# Shaping a minibinder for aminoglycoside 6'-N-acetyltransferase I

Aminoglycoside 6'-N-acetyltransferase I is a bacterial enzyme that inactivates aminoglycoside antibiotics by acetylating them. The site considered here consists mainly of strands bearing aromatic and aliphatic side chains, bordered by loops rich in polar and charged residues.

Target sequence: MGIEIKVLQRDDESILTNVAEEVFDNPIDADLTREFLEDSRHHIAVVIDDGLVVGFASGVHYIHPDKGPELWINEVALAPTHRHRGLGKAVLRALLEVGRAQNCTVAWVLTYRNNVSAMALYSSAGGVEGADDSGADSTMLGYSFALEDGSKSGSQ

Starting minibinder, 77 residues: MSDAEKLEEVIREVRRRFRGSAIMIMGLIVMESLRRYGEEALNALASVEVDGEVFTPEEIRSMARFLRGRVKRYVRR

All structures and effects on binding here are a model's computed guesses, presumably reasonable but not measured. Each design makes one or more replacements in the template, meaning the best binder so far, and is compared with it. Target residues are always marked as such; all others belong to the binder.

## Helix 4 and the neighbouring target loop

Does E59->S/S62->A impair predicted binding to the target?

Prediction: Yes, binding is impaired. In helix 4 of the template, E59 hydrogen-bonds to target T139 and rests against target M140, while S62 grazes target S138. The new design has no reliable placement on the target. Lost reach and polarity may be responsible, but the two replacements cannot be judged separately.

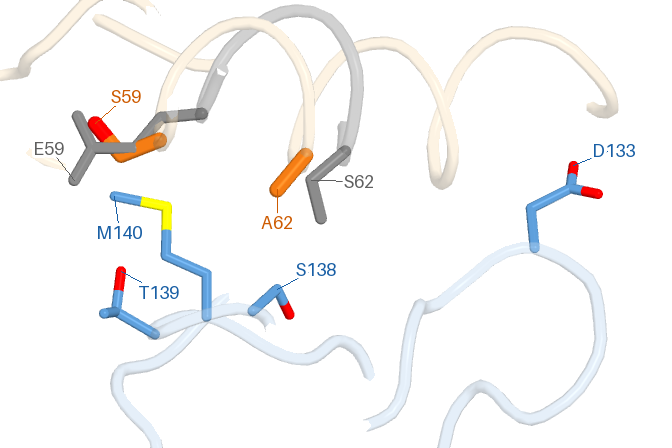
E59->S/S62->A beside target S138, T139 and M140, with old side chains in gray, new ones in orange and target residues in blue. In every panel, a dashed line is a polar contact in that particular model; some don't hold up in repeat predictions, and the text doesn't count them.

## Helix 2 and the target's strands

Does V30->I undermine what the template already does well?

Prediction: Yes, it undermines it. V30, in helix 2, makes no consistent contact with the target, and with isoleucine the model cannot settle on a bound arrangement. The extra carbon might disturb the binder's own packing, but the contacts do not explain the result.

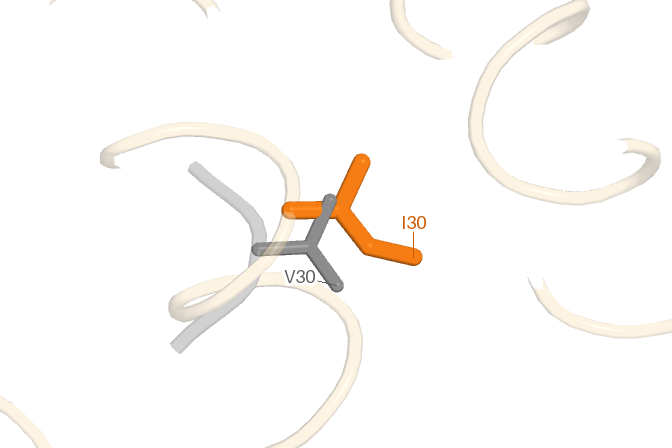
V30->I, with no target residue near enough to draw.

Does I23->T make the modelled binder bind better?

Prediction: No, it binds worse. I23, early in helix 2, nestles among target L110, T111, Y112 and M140. With threonine, the binder's position becomes uncertain. A smaller side chain bearing a hydroxyl probably suits this largely nonpolar patch poorly.

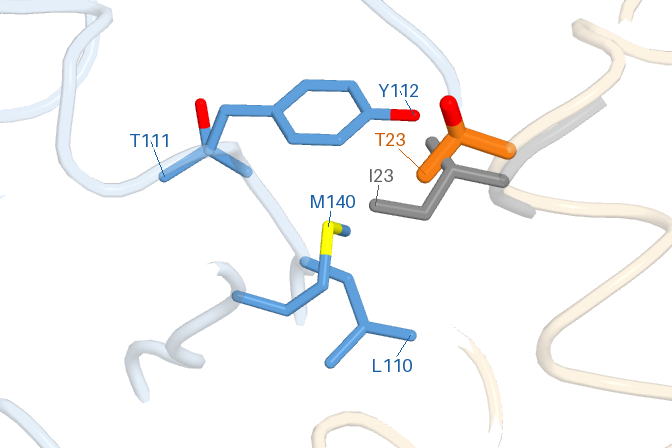
I23->T among target L110, T111, Y112 and M140.

Does G27->A weaken the binder's expected hold on the target?

Prediction: Yes, the hold weakens. G27, in helix 2, only brushes target W72 and L110, and the alanine design yields no trustworthy complex. Alanine usually stabilizes a helix relative to glycine, so the trouble may be a lack of room for its methyl group.

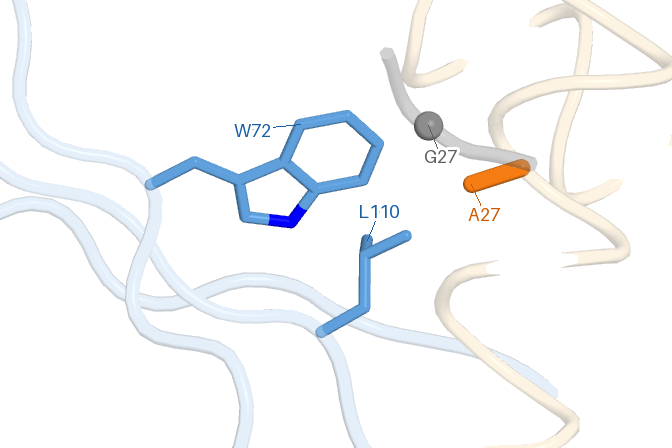
G27->A next to target W72 and L110.

Does M31->R undercut the template's fit to the target?

Prediction: No, it builds on it. M31, in helix 2, lies against target W72. Arginine keeps that contact and adds a salt bridge to target E70. Its long stem apparently does methionine's job while its charged tip reaches the acid. R31 is carried forward in the new template.

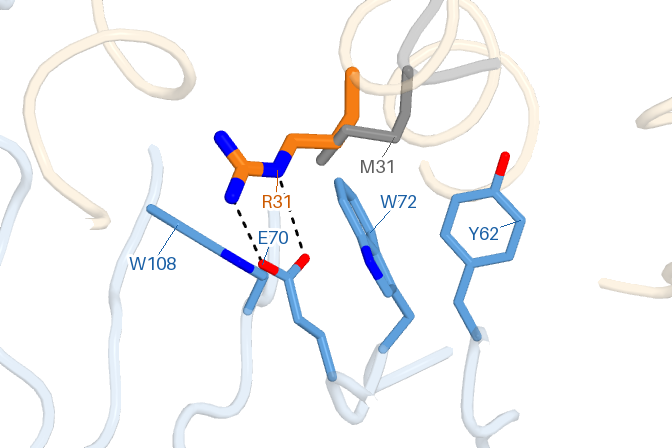
M31->R with target Y62, E70, W72 and W108.

## Polar edges of the site

Does R35->H improve predicted binding?

Prediction: Yes, binding goes up. In the template, R35 near the end of helix 2 touches and hydrogen-bonds to target H64. Histidine sits against both target H64 and K67, hydrogen-bonding to the lysine. Elsewhere, R31 gains contact with target Y62, Y74 meets target K67, and E32 trades its packing against target Y62 for a hydrogen bond to target H64. A compact, mostly neutral ring may suit this lysine-bearing loop better than a long cation. H35 joins the template.

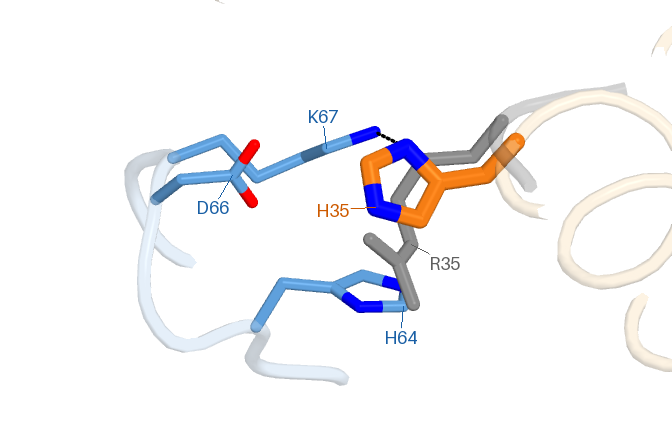
R35->H beside target H64, D66 and K67.

Does R19->S/E32->R impair binding in the model?

Prediction: Yes, severely. R19, in the loop before helix 2, forms a salt bridge with target E35. Serine loses it, although the backbone hydrogen bond to target H42 survives. At position 32, arginine still hydrogen-bonds to target Y62 and now leans on it, but drops glutamate's bond to target H64. Either loss, or the charge reversal at 32, could contribute.

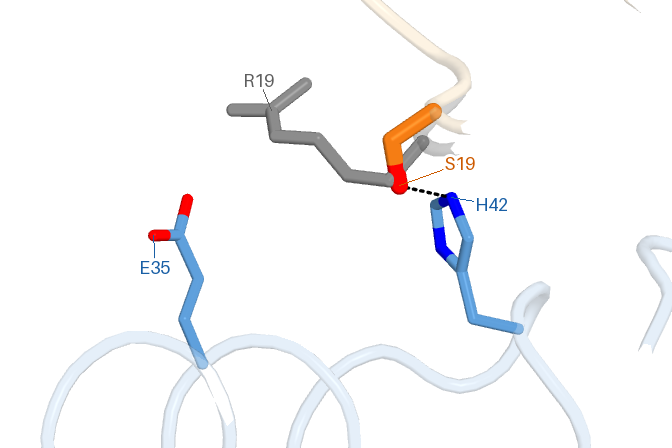
R19->S near target E35 and H42.

## Helices 2 and 4 across the site

Does L67->I undermine the template's modelled grip?

Prediction: No, it keeps pace. Either side chain at this helix 4 position contacts target W72 and W108, suggesting that the tryptophans accept both branching patterns. Meanwhile, Y74 moves from target K67 to target V106 and A146. With no clear gain, the template retains leucine.

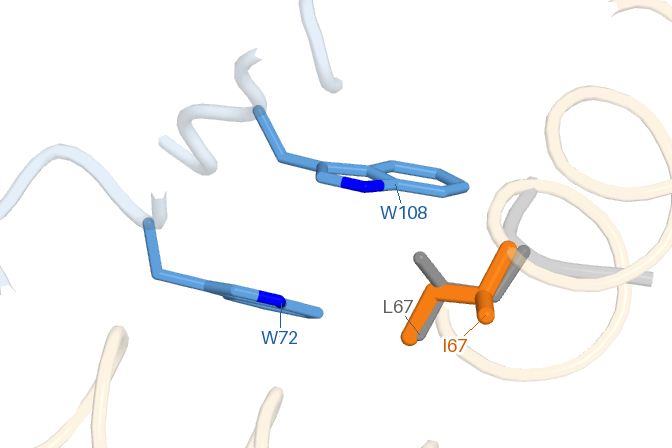
L67->I against target W72 and W108.

Does H35->R/Y74->L strengthen expected binding?

Prediction: No, this design binds worse. Arginine only skims target H64 and P65, giving up histidine's hold on target K67. In helix 4, leucine loses the tyrosine's contact with that same lysine. The contact of R31 with target Y62 and the bond from E32 to target H64 also disappear. This agrees with the earlier preference for H35, though Y74->L may share the blame.

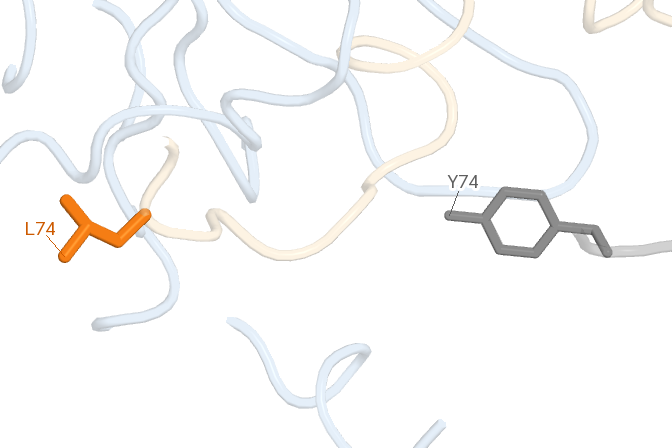
Y74->L, with the old binder laid onto the new pose and no target residue close enough to show.

Does G27->A impair predicted binding now that the template carries R31 and H35?

Prediction: Yes, and by a large margin. Where glycine lightly touches target W72 and L110, alanine presses on the tryptophan. Farther along the helix, R31 leaves target Y62, E32 loses its bond to target H64, and H35 stops packing against target K67. The methyl group plausibly wedges the helix out of position, so a new contact need not be a benefit.

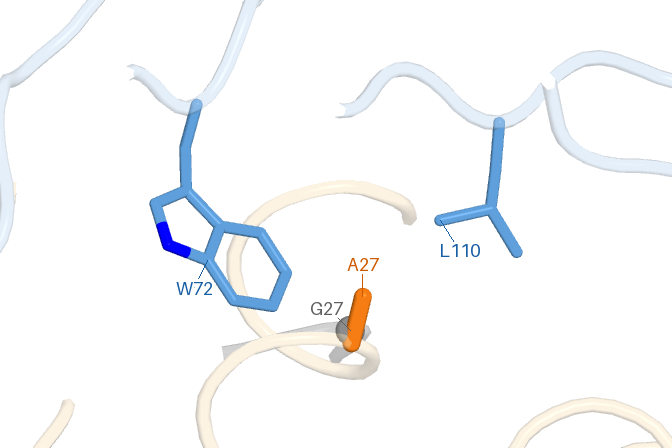
G27->A facing target W72 and L110.

## Around target V60, Y62 and W72

Does R17->S/F18->Y undermine what the template achieves?

Prediction: No, it improves on it. R17, in helix 1, holds a positive charge near target R41, whereas neutral serine just grazes target R41 and H42. In the adjoining loop, tyrosine preserves phenylalanine's contacts with target V60 and Y62 and also lies against target R41. Y74 loses touch with target K67. Relief of repulsion, added packing or both may explain the gain, and both replacements enter the template.

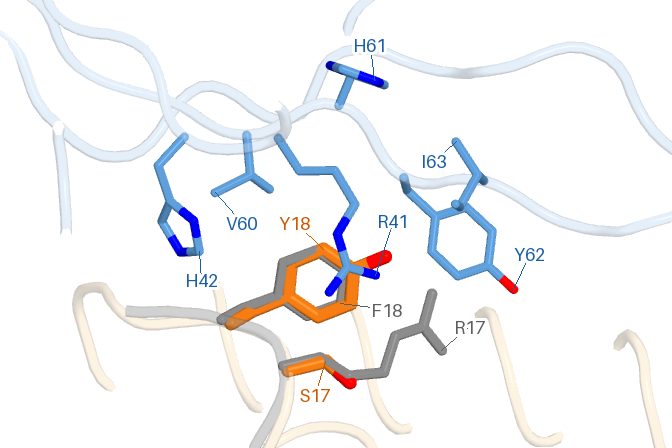
R17->S/F18->Y with target R41, H42, V60 and Y62.

Does L28->A give the binder a better computed hold?

Prediction: No, it binds far worse. L28, in helix 2, spans target Y62 and W72, while alanine reaches only the tryptophan. M24 shifts from target V60 toward target W108, V109 and L110, Y18 parts from target Y62, and S21 loses a hydrogen bond to target N74. Leucine's bulk seems to keep its neighbours seated as well as filling space.

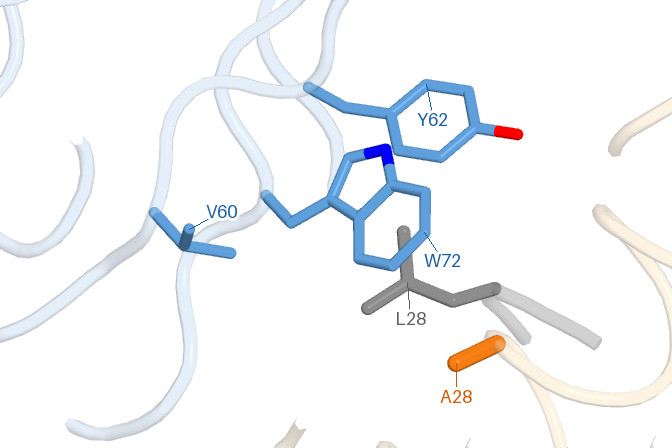
L28->A near target V60, Y62 and W72.

Does G27->A/R31->M harm predicted binding?

Prediction: Yes, greatly. Both new side chains contact target W72, but methionine lacks arginine's salt bridge to target E70 and its contact with target Y62. The binder shifts: R73 meets target Y62 and K67, while Y18 leaves target V60 and Y62 and R19 loses its bridge to target E35. Earlier designs argue against each replacement, so both probably contribute.

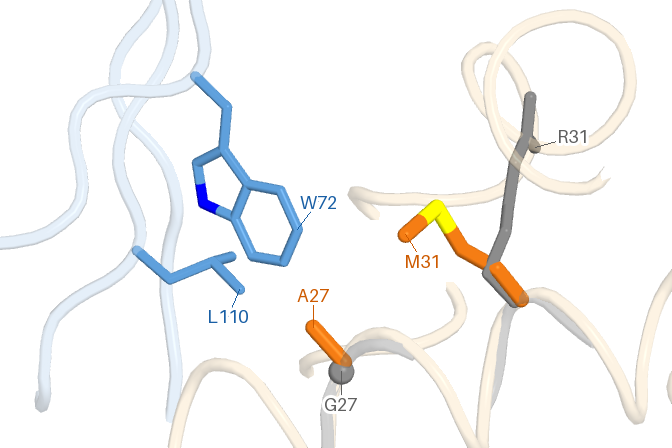
G27->A/R31->M by target W72 and L110, with the old binder laid onto the new pose.

Does Y18->D/Y37->F erode the template's fit?

Prediction: Yes, it erodes it badly. Y18 rests against target R41, V60 and Y62, while Y37 in helix 2 has no lasting target contact. The new design cannot be placed with confidence. Aspartate might attract the arginine, but it puts a charge where a ring covers nonpolar surface. That is the likelier cause, although Y37->F is not tested alone.

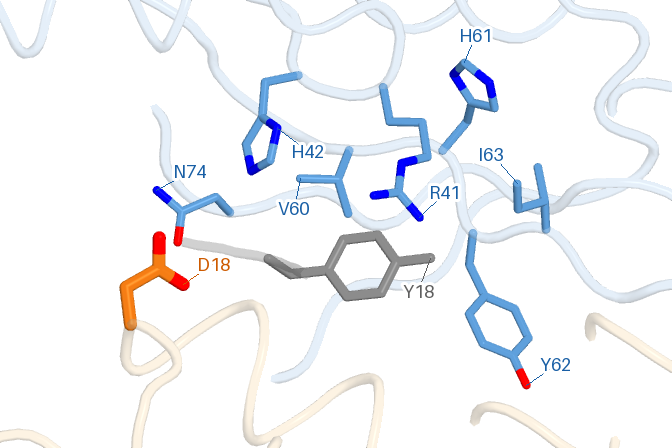
Y18->D near target R41, V60 and Y62, with the variant laid onto the earlier design's pose.

## Strand 1 and helix 4

Does S47->G/R61->E make the modelled binder bind better?

Prediction: Yes, binding improves. Neither position 47 in strand 1 nor position 61 in helix 4 consistently touches the target, before or after. Nearby, R65 loses contact with target D133. The contacts do not explain the gain, which might instead involve the binder's fold or charge balance. Both replacements are carried forward.

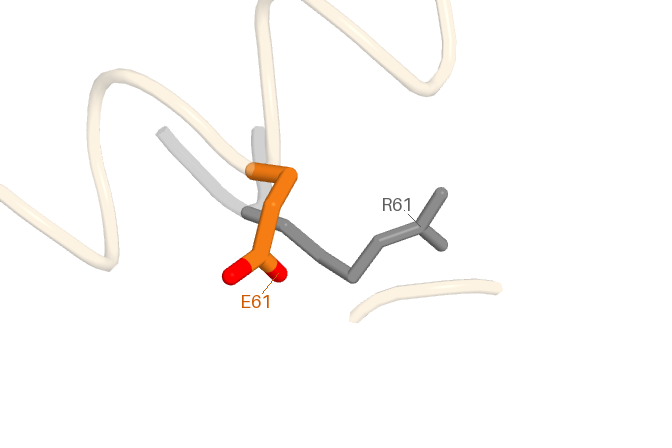
R61->E, with no target residue within drawing range.

## The start of helix 2

Does M24->Q impair expected binding?

Prediction: Yes, binding falls sharply. M24 fits against target V60, W72 and N74. Glutamine keeps the asparagine contact but leaves the valine and tryptophan for target L110, hydrogen-bonding to its backbone. Elsewhere, Y18 loses a hydrogen bond to target R41, and R65 meets target D132. The new polar bond apparently cannot repay the lost nonpolar packing.

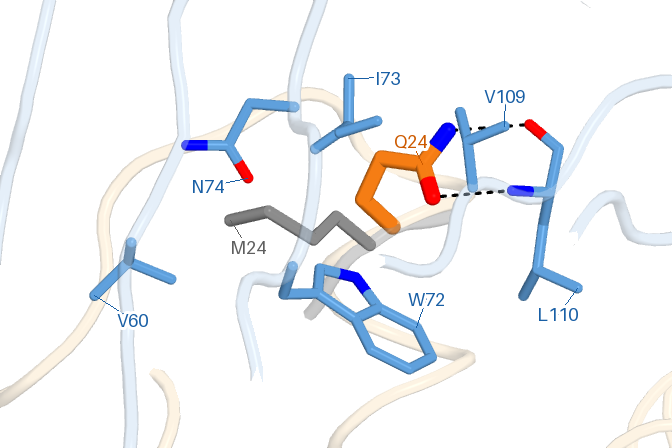
M24->Q among target V60, W72, N74 and L110.

Does I23->T/A44->S undermine the template's strengths?

Prediction: Yes, heavily. Threonine retains target L110 but loses isoleucine's contacts with target T111, Y112 and M140. Position 44, in helix 3, has no regular partner on the target either way. E58 and E59 gain hydrogen bonds to target T139 and Y112 respectively, but R31 leaves target Y62, F55 leaves target M140, and S62 loses its bond to target S138. Since I23->T also fares worse alone, it is the likelier cause, though A44->S may contribute.

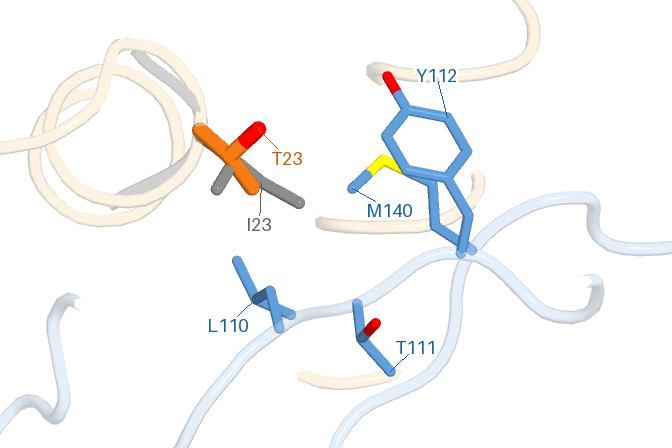
I23->T beside target L110, T111, Y112 and M140.

## The whole interface

The best design carries R17->S/F18->Y/M31->R/R35->H/S47->G/R61->E. It is predicted to do far better than the starting binder, and its interface is modelled with confidence.

Final sequence: MSDAEKLEEVIREVRRSYRGSAIMIMGLIVRESLHRYGEEALNALAGVEVDGEVFTPEEIESMARFLRGRVKRYVRR

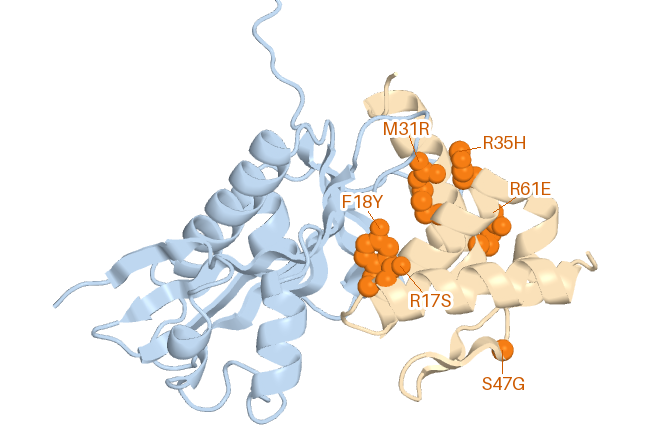
The final complex, with the target in pale blue, the binder in pale orange and side chains that differ from the start as orange spheres.

The predictions favor a nonpolar centre laid over the target's strands: an aromatic ring at 18 against target V60 and Y62, isoleucine at 23 by target L110 and M140, methionine at 24 by target V60 and W72, and leucine at 28 across target Y62 and W72. Glycine at 27 appears to let helix 2 sit close. In helix 4, position 67 accepts leucine or isoleucine. F55, M63 and F66 add packing but are never varied.

Around that centre, they favor matched polar partners: arginine at 31 for target E70 and histidine at 35 for the loop holding target H64, its hydrogen-bond partner in the final complex. R19 opposite target E35, E32 by target Y62 and H64, neutral S17 near target R41, and E59 and S62 in helix 4 also look worth keeping, though the evidence comes from paired replacements. The same holds for G47 and E61, whose benefit is unexplained.

The predictions disfavor shrinking the central nonpolar side chains or making them polar, adding even a methyl group at 27, and giving up the salt bridges. Positions without target contacts call for care too, since even V30->I is predicted to weaken binding.